The target was a bacterial methylated-DNA--[protein]-cysteine S-methyltransferase, a protein that repairs alkylated DNA. Its site combined a largely nonpolar helical face, an adjacent strand and several loops.

Target sequence: MRKKRISNDNLDKCLTSSISQIREYFTNQRKTFNIKLEMPMPPFYGKVLKEVRNIPYGEVRSYKDIACKVGSPNAYRATATANAKNMIPIIIPCHRVIGKNGDLGGYGGGLKIKKYLLKMEGVI

Starting sequence of the 64-residue minibinder: MTWQEAAKAILNIALKKAEEQGLNRILLRTSGGVLVFLAIKSEDRREFTAKEVVERAKKIIEES

Backbone model:
């Protein structure tokens, strides 16, 4: 598949489709996304973010859970770093990864937005 | 918080992370009519900068 140039009007049209899905998520009408993603990442980060994308709406995983899933069970700090590198929030639901005892850990936009997302999903 | 405020906050996070990682170009793929978010390095052929995409997305959110 070759790269395609898209005019500003075509960009707006493509974004409107994705934003409609985001609106549906925030208004409790959508729990999964039909959006294709390509994000070049180092192999370990790619593995982590692939597993993070698999976390269902309304569920959470610990950093240790994800580290185990990607075959590096003692690499929870490296897993947290990989999760923090996520450039596509919501669609790759990095907010659903938390500390072991319910500690929220960090979030790139601050814990206020992370709490908002988790409350919306019924986790907290 | 309104859905618009939350969505715009999320877009700002995405932009900051892309910029921190030196990924300032997004190639949009239209195959099958599904929008594809791509973060690519600036040396690749670009369709739009990450900043351009985020600003256009915010405008669409505001009009919704």
């Amino acid at each position: 598949m070759r790269k395609k140039r898209i005019s500003n009007d075509n960009l707006d049209k493509c974004l409107t489709s994705s934003i409609s899905q985001i609106r549906e998520y925030f208004t409790n009408q959508r729990k999964t996304f039909n959006i294709k993603l390509e994000m070049p990442m180092p192999p370990f980060y790619g593995k982590v973010l692939k597993e993070v994308r698999n976390i269902p709406y309304g569920e959470v995983r610990s950093y240790k859970d994800i580290a185990c899933k990607v075959g590096s069970p003692n690499a929870y700090r490296a897993t947290a770093t990989a999760n923090a590198k996520n450039m596509i929030p919501i669609i790759i639901p990095c907010h659903r990864v938390i500390g072991k005892n319910g500690d929220l850990g960090g979030y790139g936009g601050g814990l206020k937005i992370k709490k908002y997302l988790l409350k919306m999903e019924g986790v907290i | 918080m309104t859905w618009q405020e939350a969505a715009k906050a999320i877009l700002n996070i995405a932009l900051k992370k892309a910029e921190e990682q030196g990924l300032n170009r997004i190639l949009l793929r239209t195959s099958g009519g599904v929008l594809v978010f791509l973060a690519i390095k600036s040396e690749d052929r670009r369709e739009f900068t990450a900043k351009e995409v985020v600003e256009r997305a915010k405008k669409i959110i505001e009009e919704s």

All structures and binding effects described here were predicted by computation, and none was measured.

Initially, the binder's first helix lay across target Phe26, Met87, Pro89 and Ile90. Its second strand ran beside target Ile35 to Glu38, and its second helix covered target Leu15 and Ile19. Each design introduced binder mutations into the parent, meaning the best design up to that point.

The first design combined L28H, F37Q, I40F and E47W. Leu28 had packed against target Ile6 and Leu11, Phe37 had contacted target Leu15 and Glu38, Ile40 had grazed target Pro40, and Glu47 had hydrogen-bonded to the target backbone at Lys4 and Arg5. Predicted recognition of the target continued essentially unaltered, and the parent was kept. The binder shifted and all four positions lost most or all contact, so the contacts did not explain this tolerance.

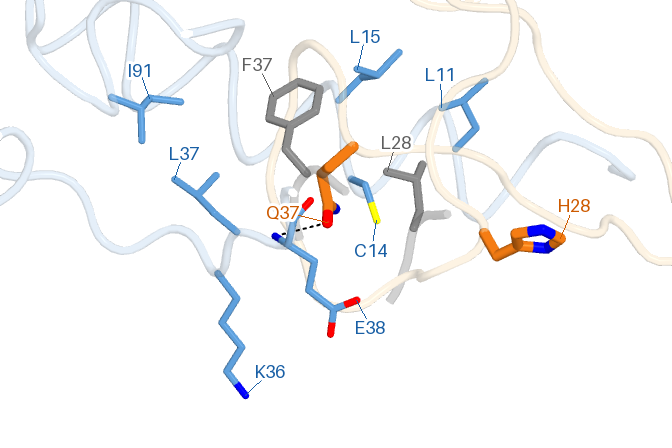
F37Q and L28H near target Leu11, Leu15 and Glu38, with old side chains gray, new ones orange and target residues blue. The close-ups each come from a single predicted structure, whose polar contacts are dashed; some don't hold up in repeat predictions, and the text doesn't count them.

Next came I10T, Q21N, R45Q and V53E. Ile10 had rested on target Pro89 and Ile90, Gln21 on target Lys85 and Met87, and Val53 on target Leu15, while Arg45 had no stable partner. According to the prediction, the binder became far worse at holding the target. No reliable complex emerged. Polar groups at the nonpolar contacts of positions 10 and 53 were plausible causes, although neither was isolated.

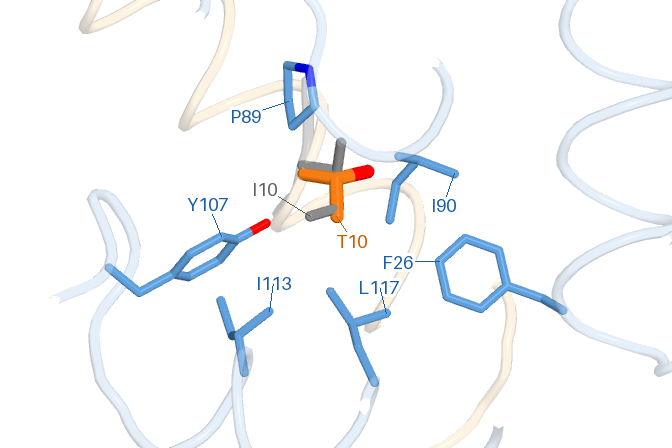
I10T near target Phe26, Pro89 and Ile90.

A18G, Q21Y, L28G and R46E were tested together. Ala18 had grazed target Met87, Gln21 had hydrogen-bonded to the backbone of target Lys85, Leu28 had met target Ile6 and Leu11, and Arg46 had been unengaged. In modelled binding, this was a step backward. Glu46 formed a salt bridge with target Arg5, but Tyr21 lost the hydrogen bond and Gly28 lost the leucine's packing. The glycines may also have loosened the fold.

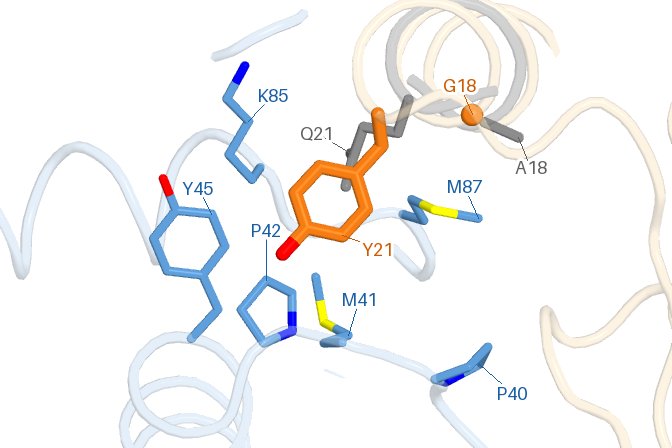
Q21Y and A18G near target Lys85 and Met87.

Another design carried A6F, I10W, I13V and R45H. Ala6 had touched target Phe26, Ile10 target Pro89 and Ile90, and Ile13 target Gly109, whereas Arg45 had no lasting contact. Bearing these mutations, the binder was predicted to bind less strongly. Phe6 added target Tyr116, which binder Met1 lost, Trp10 added target Ile22 and Ile91, and Val13 met target Pro89. The wider contacts did not explain the loss, though the aromatic rings may have crowded the helix.

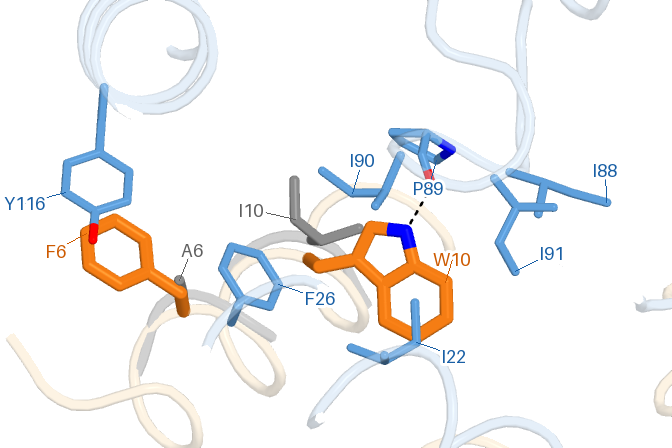
I10W and A6F near target Phe26, Pro89, Ile90 and Tyr116.

I13M alone replaced the first-helix isoleucine that lay against target Gly109. For this variant, computed binding improved, and it became the parent. Met13 retained that contact and added target Pro89, Tyr107 and Gly108. Its longer, unbranched side chain probably followed this glycine-rich loop more closely, and methionine also suits a helix well.

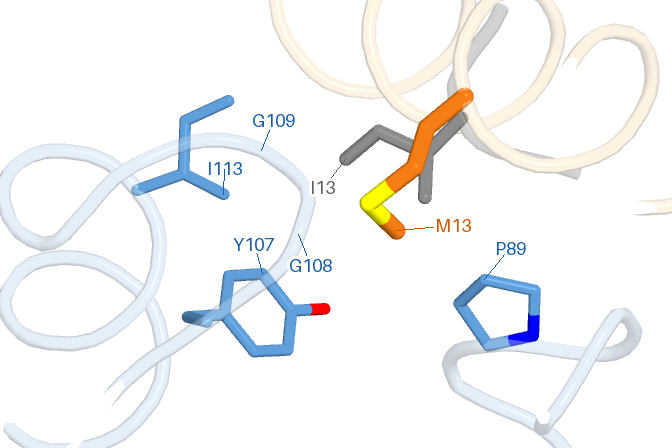
I13M near target Pro89, Tyr107, Gly108 and Gly109.

A14S, Q21N, R45E and A57M followed. Ala14 had brushed target Met87 and Pro89, Gln21 had contacted target Lys85 and Met87, Arg45 had been free, and Ala57 had met target Leu15. The computed verdict was a gain, and all four were carried forward. Ser14 hydrogen-bonded to the backbone of target Met87, the Glu45 backbone bonded to target Lys4, and Met57 spanned target Leu15 and Ile19. Together these plausibly outweighed the contacts lost at Asn21.

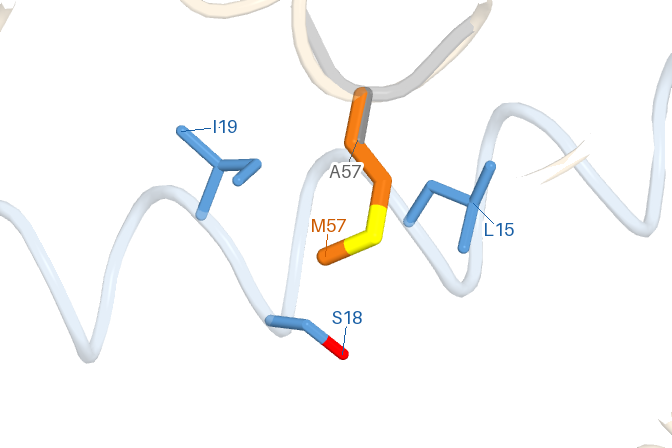
A57M near target Leu15, Ser18 and Ile19.

L28H was then made alone, replacing a first-strand leucine seated against target Ile6, Leu11 and Cys14. Predicted recognition deteriorated sharply. The binder shifted, His28 only grazed target Cys14, and binder Val34 left target Asn34 and Ile35. A polar ring may have fitted this nonpolar patch poorly, but the neutral first design had also contained L28H, suggesting a dependence on context.

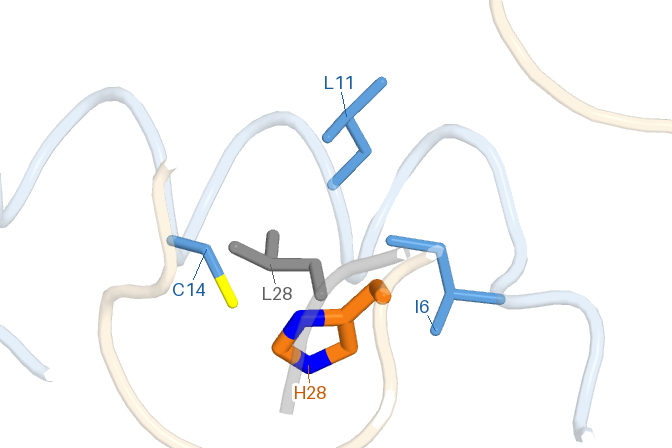
L28H near target Ile6, Leu11 and Cys14.

A18L enlarged a first-helix alanine that rested on target Met87. The prediction made this binder better at holding the target, and it became the parent. Leu18 had the same partner, so the benefit may have come from covering the methionine's nonpolar side chain more fully.

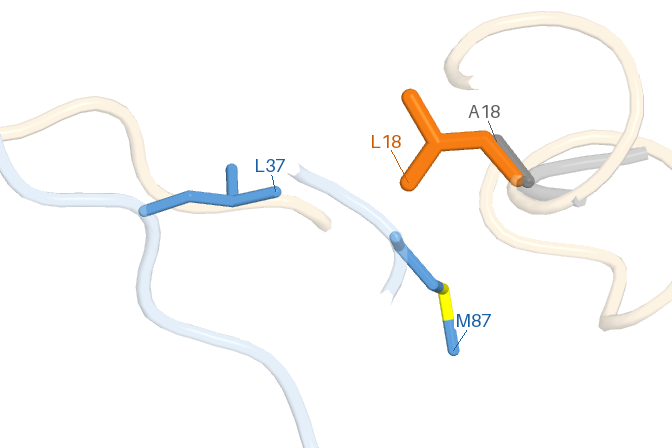
A18L near target Leu37 and Met87.

G33Q changed a loop glycine whose backbone hydrogen-bonded to target Asn34. In terms of predicted binding, it was a step back from the parent. Gln33 scarcely reached that asparagine, and binder Asp44 and Glu45 lost their links to target Arg5 and Lys4. Glycine probably allowed a backbone turn that larger residues adopt less readily.

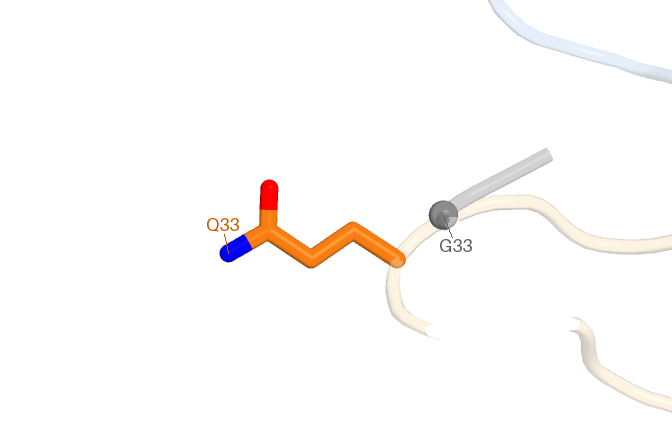
G33Q, with no target residue near enough to be drawn.

K16R altered a first-helix lysine that had no persistent target contact. With this mutation, the binder was expected to bind with about the same strength, so Lys16 stayed. Arg16 hydrogen-bonded to the backbone of target Gly108, but that bond may have offered little advantage over bonding to water.

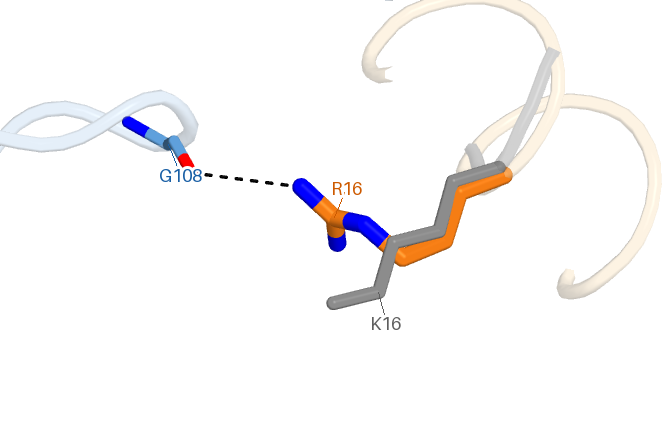
K16R near target Gly108.

The next design joined W3F, L23I, L38F and E47N. Trp3 had lain against target Arg23 and Phe26, Leu23 against target Pro40 and Met87, and Leu38 against target Glu38, while Glu47 had formed a salt bridge with target Arg5. Modelled binding of this variant deteriorated greatly. The first three positions kept their partners, but Asn47 disengaged and binder Met13 lost target Gly109. The missing charge pair and altered side-chain shapes could both have contributed.

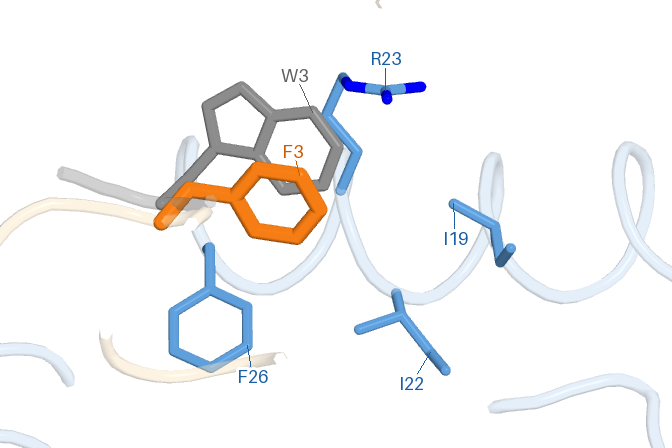
W3F near target Ile22, Arg23 and Phe26.

L28H was repeated in the parent that now carried Leu18, where Leu28 still touched target Ile6, Leu11 and Cys14. The predicted verdict was neutral, and leucine was retained. This time His28 stayed against target Leu11 and Cys14, and binder Leu35 gained target Ser17, Ser18 and Ile35. Leu18 may have helped the binder accommodate histidine, although the contacts did not show how.

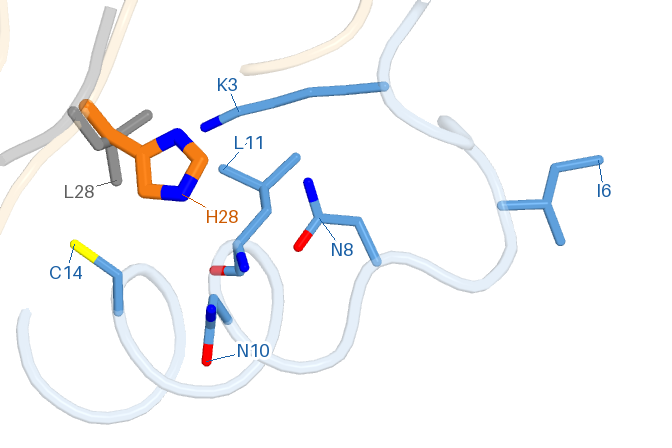
L28H near target Ile6, Asn8, Leu11 and Cys14.

V36K placed a charge on the second strand, where valine had packed against target Lys36 and Glu38. Once it was made, predicted recognition deteriorated. The new lysine formed a salt bridge with target Glu38, but binder Arg29 lost its own. The design apparently traded one charge pair for another while giving up a residue well suited to strands.

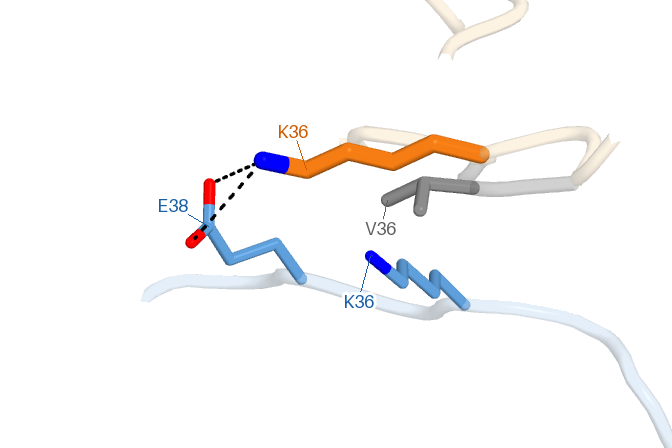
V36K near target Lys36 and Glu38.

A6R, S14N, R29I and V53A were introduced together. Ala6 had adjoined target Phe26 and Tyr116, Ser14 had bonded to target Met87, Arg29 had paired with target Glu38, and Val53 had touched target Leu15. By prediction, the binder was far worse at holding the target. It could not be placed reliably. A bulky charge beside aromatic rings, removal of the salt bridge or reduced packing could each have been responsible.

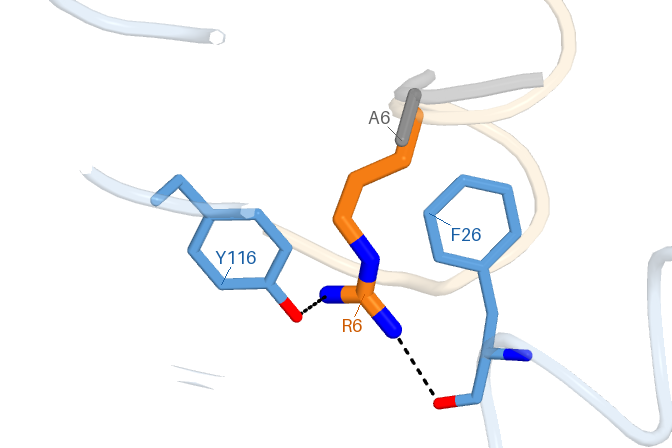
A6R near target Phe26 and Tyr116.

Another combination comprised L23I, I40E, R46N and E47A. Leu23 had contacted target Pro40 and Met87, Ile40 had lacked a regular partner, and Arg46 and Glu47 had both engaged target Arg5. Computed binding fell below that of the parent. Ile23 kept both partners, but Asn46 detached and Ala47 only skimmed the arginine. A weaker hold on the target's basic N-terminal segment was a likely contributor.

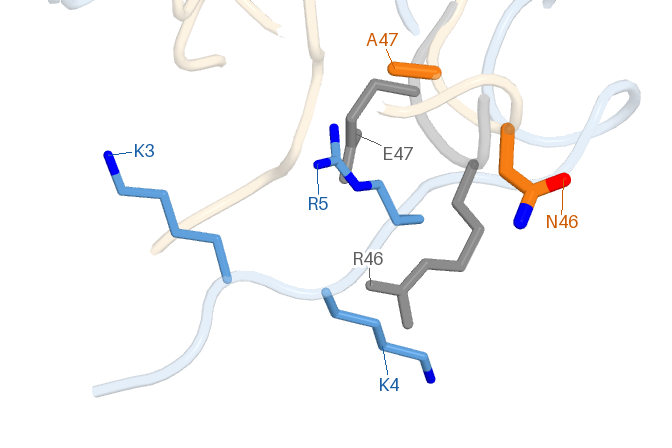
R46N and E47A near target Lys3, Lys4 and Arg5.

I10M, M13R, G33W and L38M came next. Ile10 had covered target Pro89 and Ile90, Met13 target Pro89 and Tyr107 to Gly109, and Leu38 target Glu38, while Gly33 had bonded to target Asn34. The resulting binder was predicted to bind much less strongly. Met10 kept its partners, but Arg13 lost target Pro89 and Tyr107, Trp33 lay instead on target Cys14 and Ser17, and Met38 made little contact. Earlier single mutations suggested positions 13 and 33 as contributors.

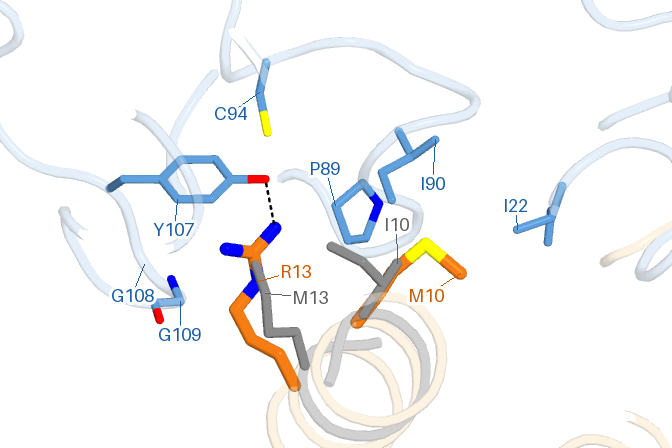
M13R and I10M near target Pro89, Ile90, Tyr107 and Gly109.

V34T changed a second-strand valine lying along target Asn34, Ile35 and Lys36. For this variant, modelled binding persisted roughly unchanged, and the parent stood. Thr34 preserved those contacts and added a hydrogen bond to target Asn34. The branched shape shared by valine and threonine probably mattered more than the hydroxyl group.

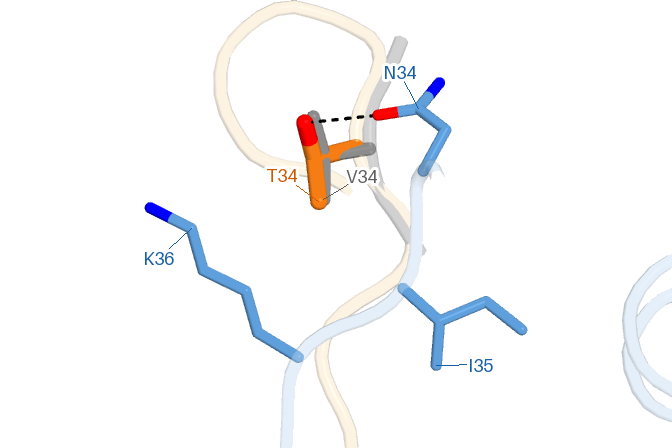
V34T near target Asn34, Ile35 and Lys36.

V53A alone shortened the second-helix valine that rested on target Leu15. The computed verdict was a large loss. Ala53 hardly reached the leucine, while binder Met13 lost target Gly109 and binder Leu28 lost target Ile6. Nonpolar bulk here appeared to help seat the whole binder, consistent with the large predicted losses of the earlier combinations containing V53E or V53A.

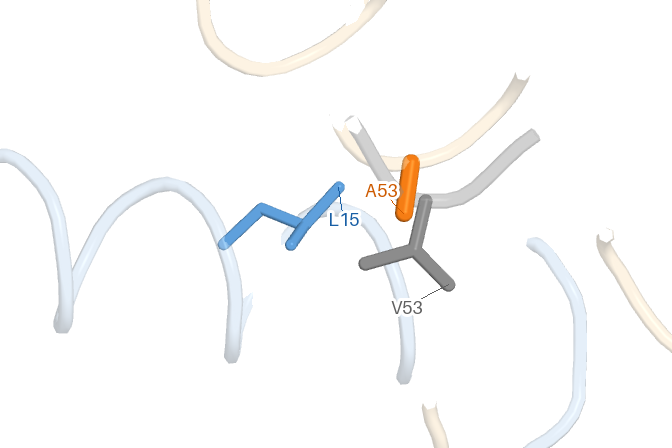
V53A near target Leu15.

L23R, L35M, E47L and R56H were also combined. Leu23 had met target Pro40 and Met87, and Leu35 target Cys14 and Lys36. Glu47 and Arg56 had formed salt bridges with target Arg5 and Asp12, respectively. With these mutations, predicted recognition deteriorated. Arg23 bonded to the backbone of target Pro40 and Met35 kept its contacts, but both salt bridges disappeared, as did the hydrogen bond from position 56 to target Asn8. Those polar losses offered a plausible explanation.

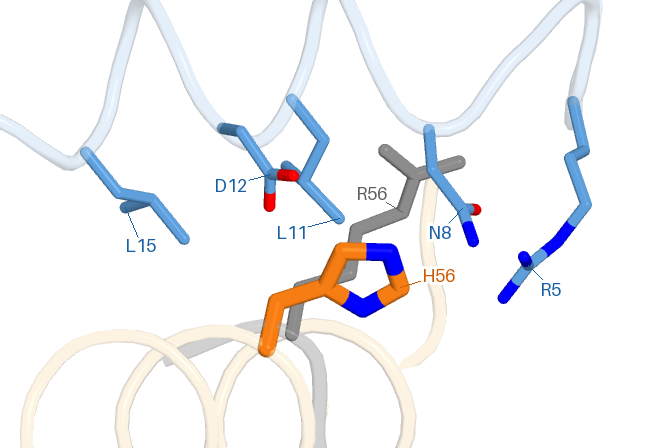
R56H near target Asn8, Leu11, Asp12 and Leu15.

The best design overall carried I13M, A14S, A18L, Q21N, R45E and A57M. Its interface was modelled with confidence, and its predicted binding was far better than that of the starting design.

Final sequence: MTWQEAAKAILNMSLKKLEENGLNRILLRTSGGVLVFLAIKSEDEREFTAKEVVERMKKIIEES

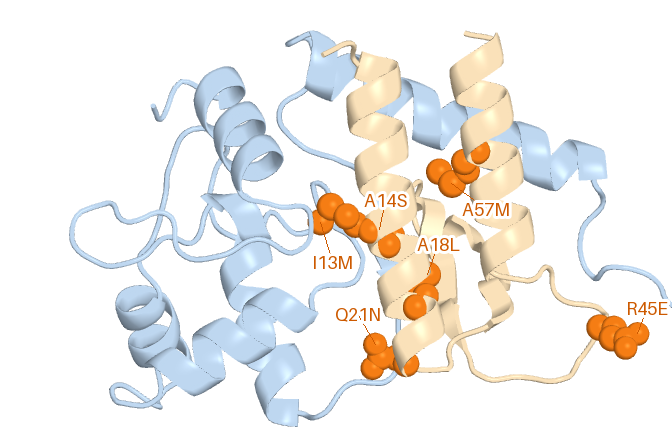
The final complex, with the target pale blue, the binder pale orange and side chains that differ from the start shown as orange spheres.

Overall, the predictions favored well-fitted nonpolar side chains on both binder helices. Single mutations supported methionine at 13 against target Pro89 and Tyr107 to Gly109, leucine at 18 against target Met87, and valine at 53 against target Leu15. Ser14 and Met57 were favored only as part of a group. Binder Trp3, Ala6, Ile10 and Phe37 supplied further packing but were never varied alone, and leucine was the most dependable choice at 28. Along the target's strand, the models favored glycine at binder position 33, valine or threonine at 34, and valine at 36. Around this core, binder Arg29 paired with target Glu38, binder Asp44 and Glu47 with target Arg5, and binder Arg56 with target Asp12.

The predictions disfavored shrinking Val53, enlarging Gly33 and placing lysine at binder position 36, as well as combinations that put charges on nonpolar contacts, added large rings at 6 and 10, or removed salt bridges. An extra hydrogen bond or salt bridge was not in itself enough to improve predicted binding.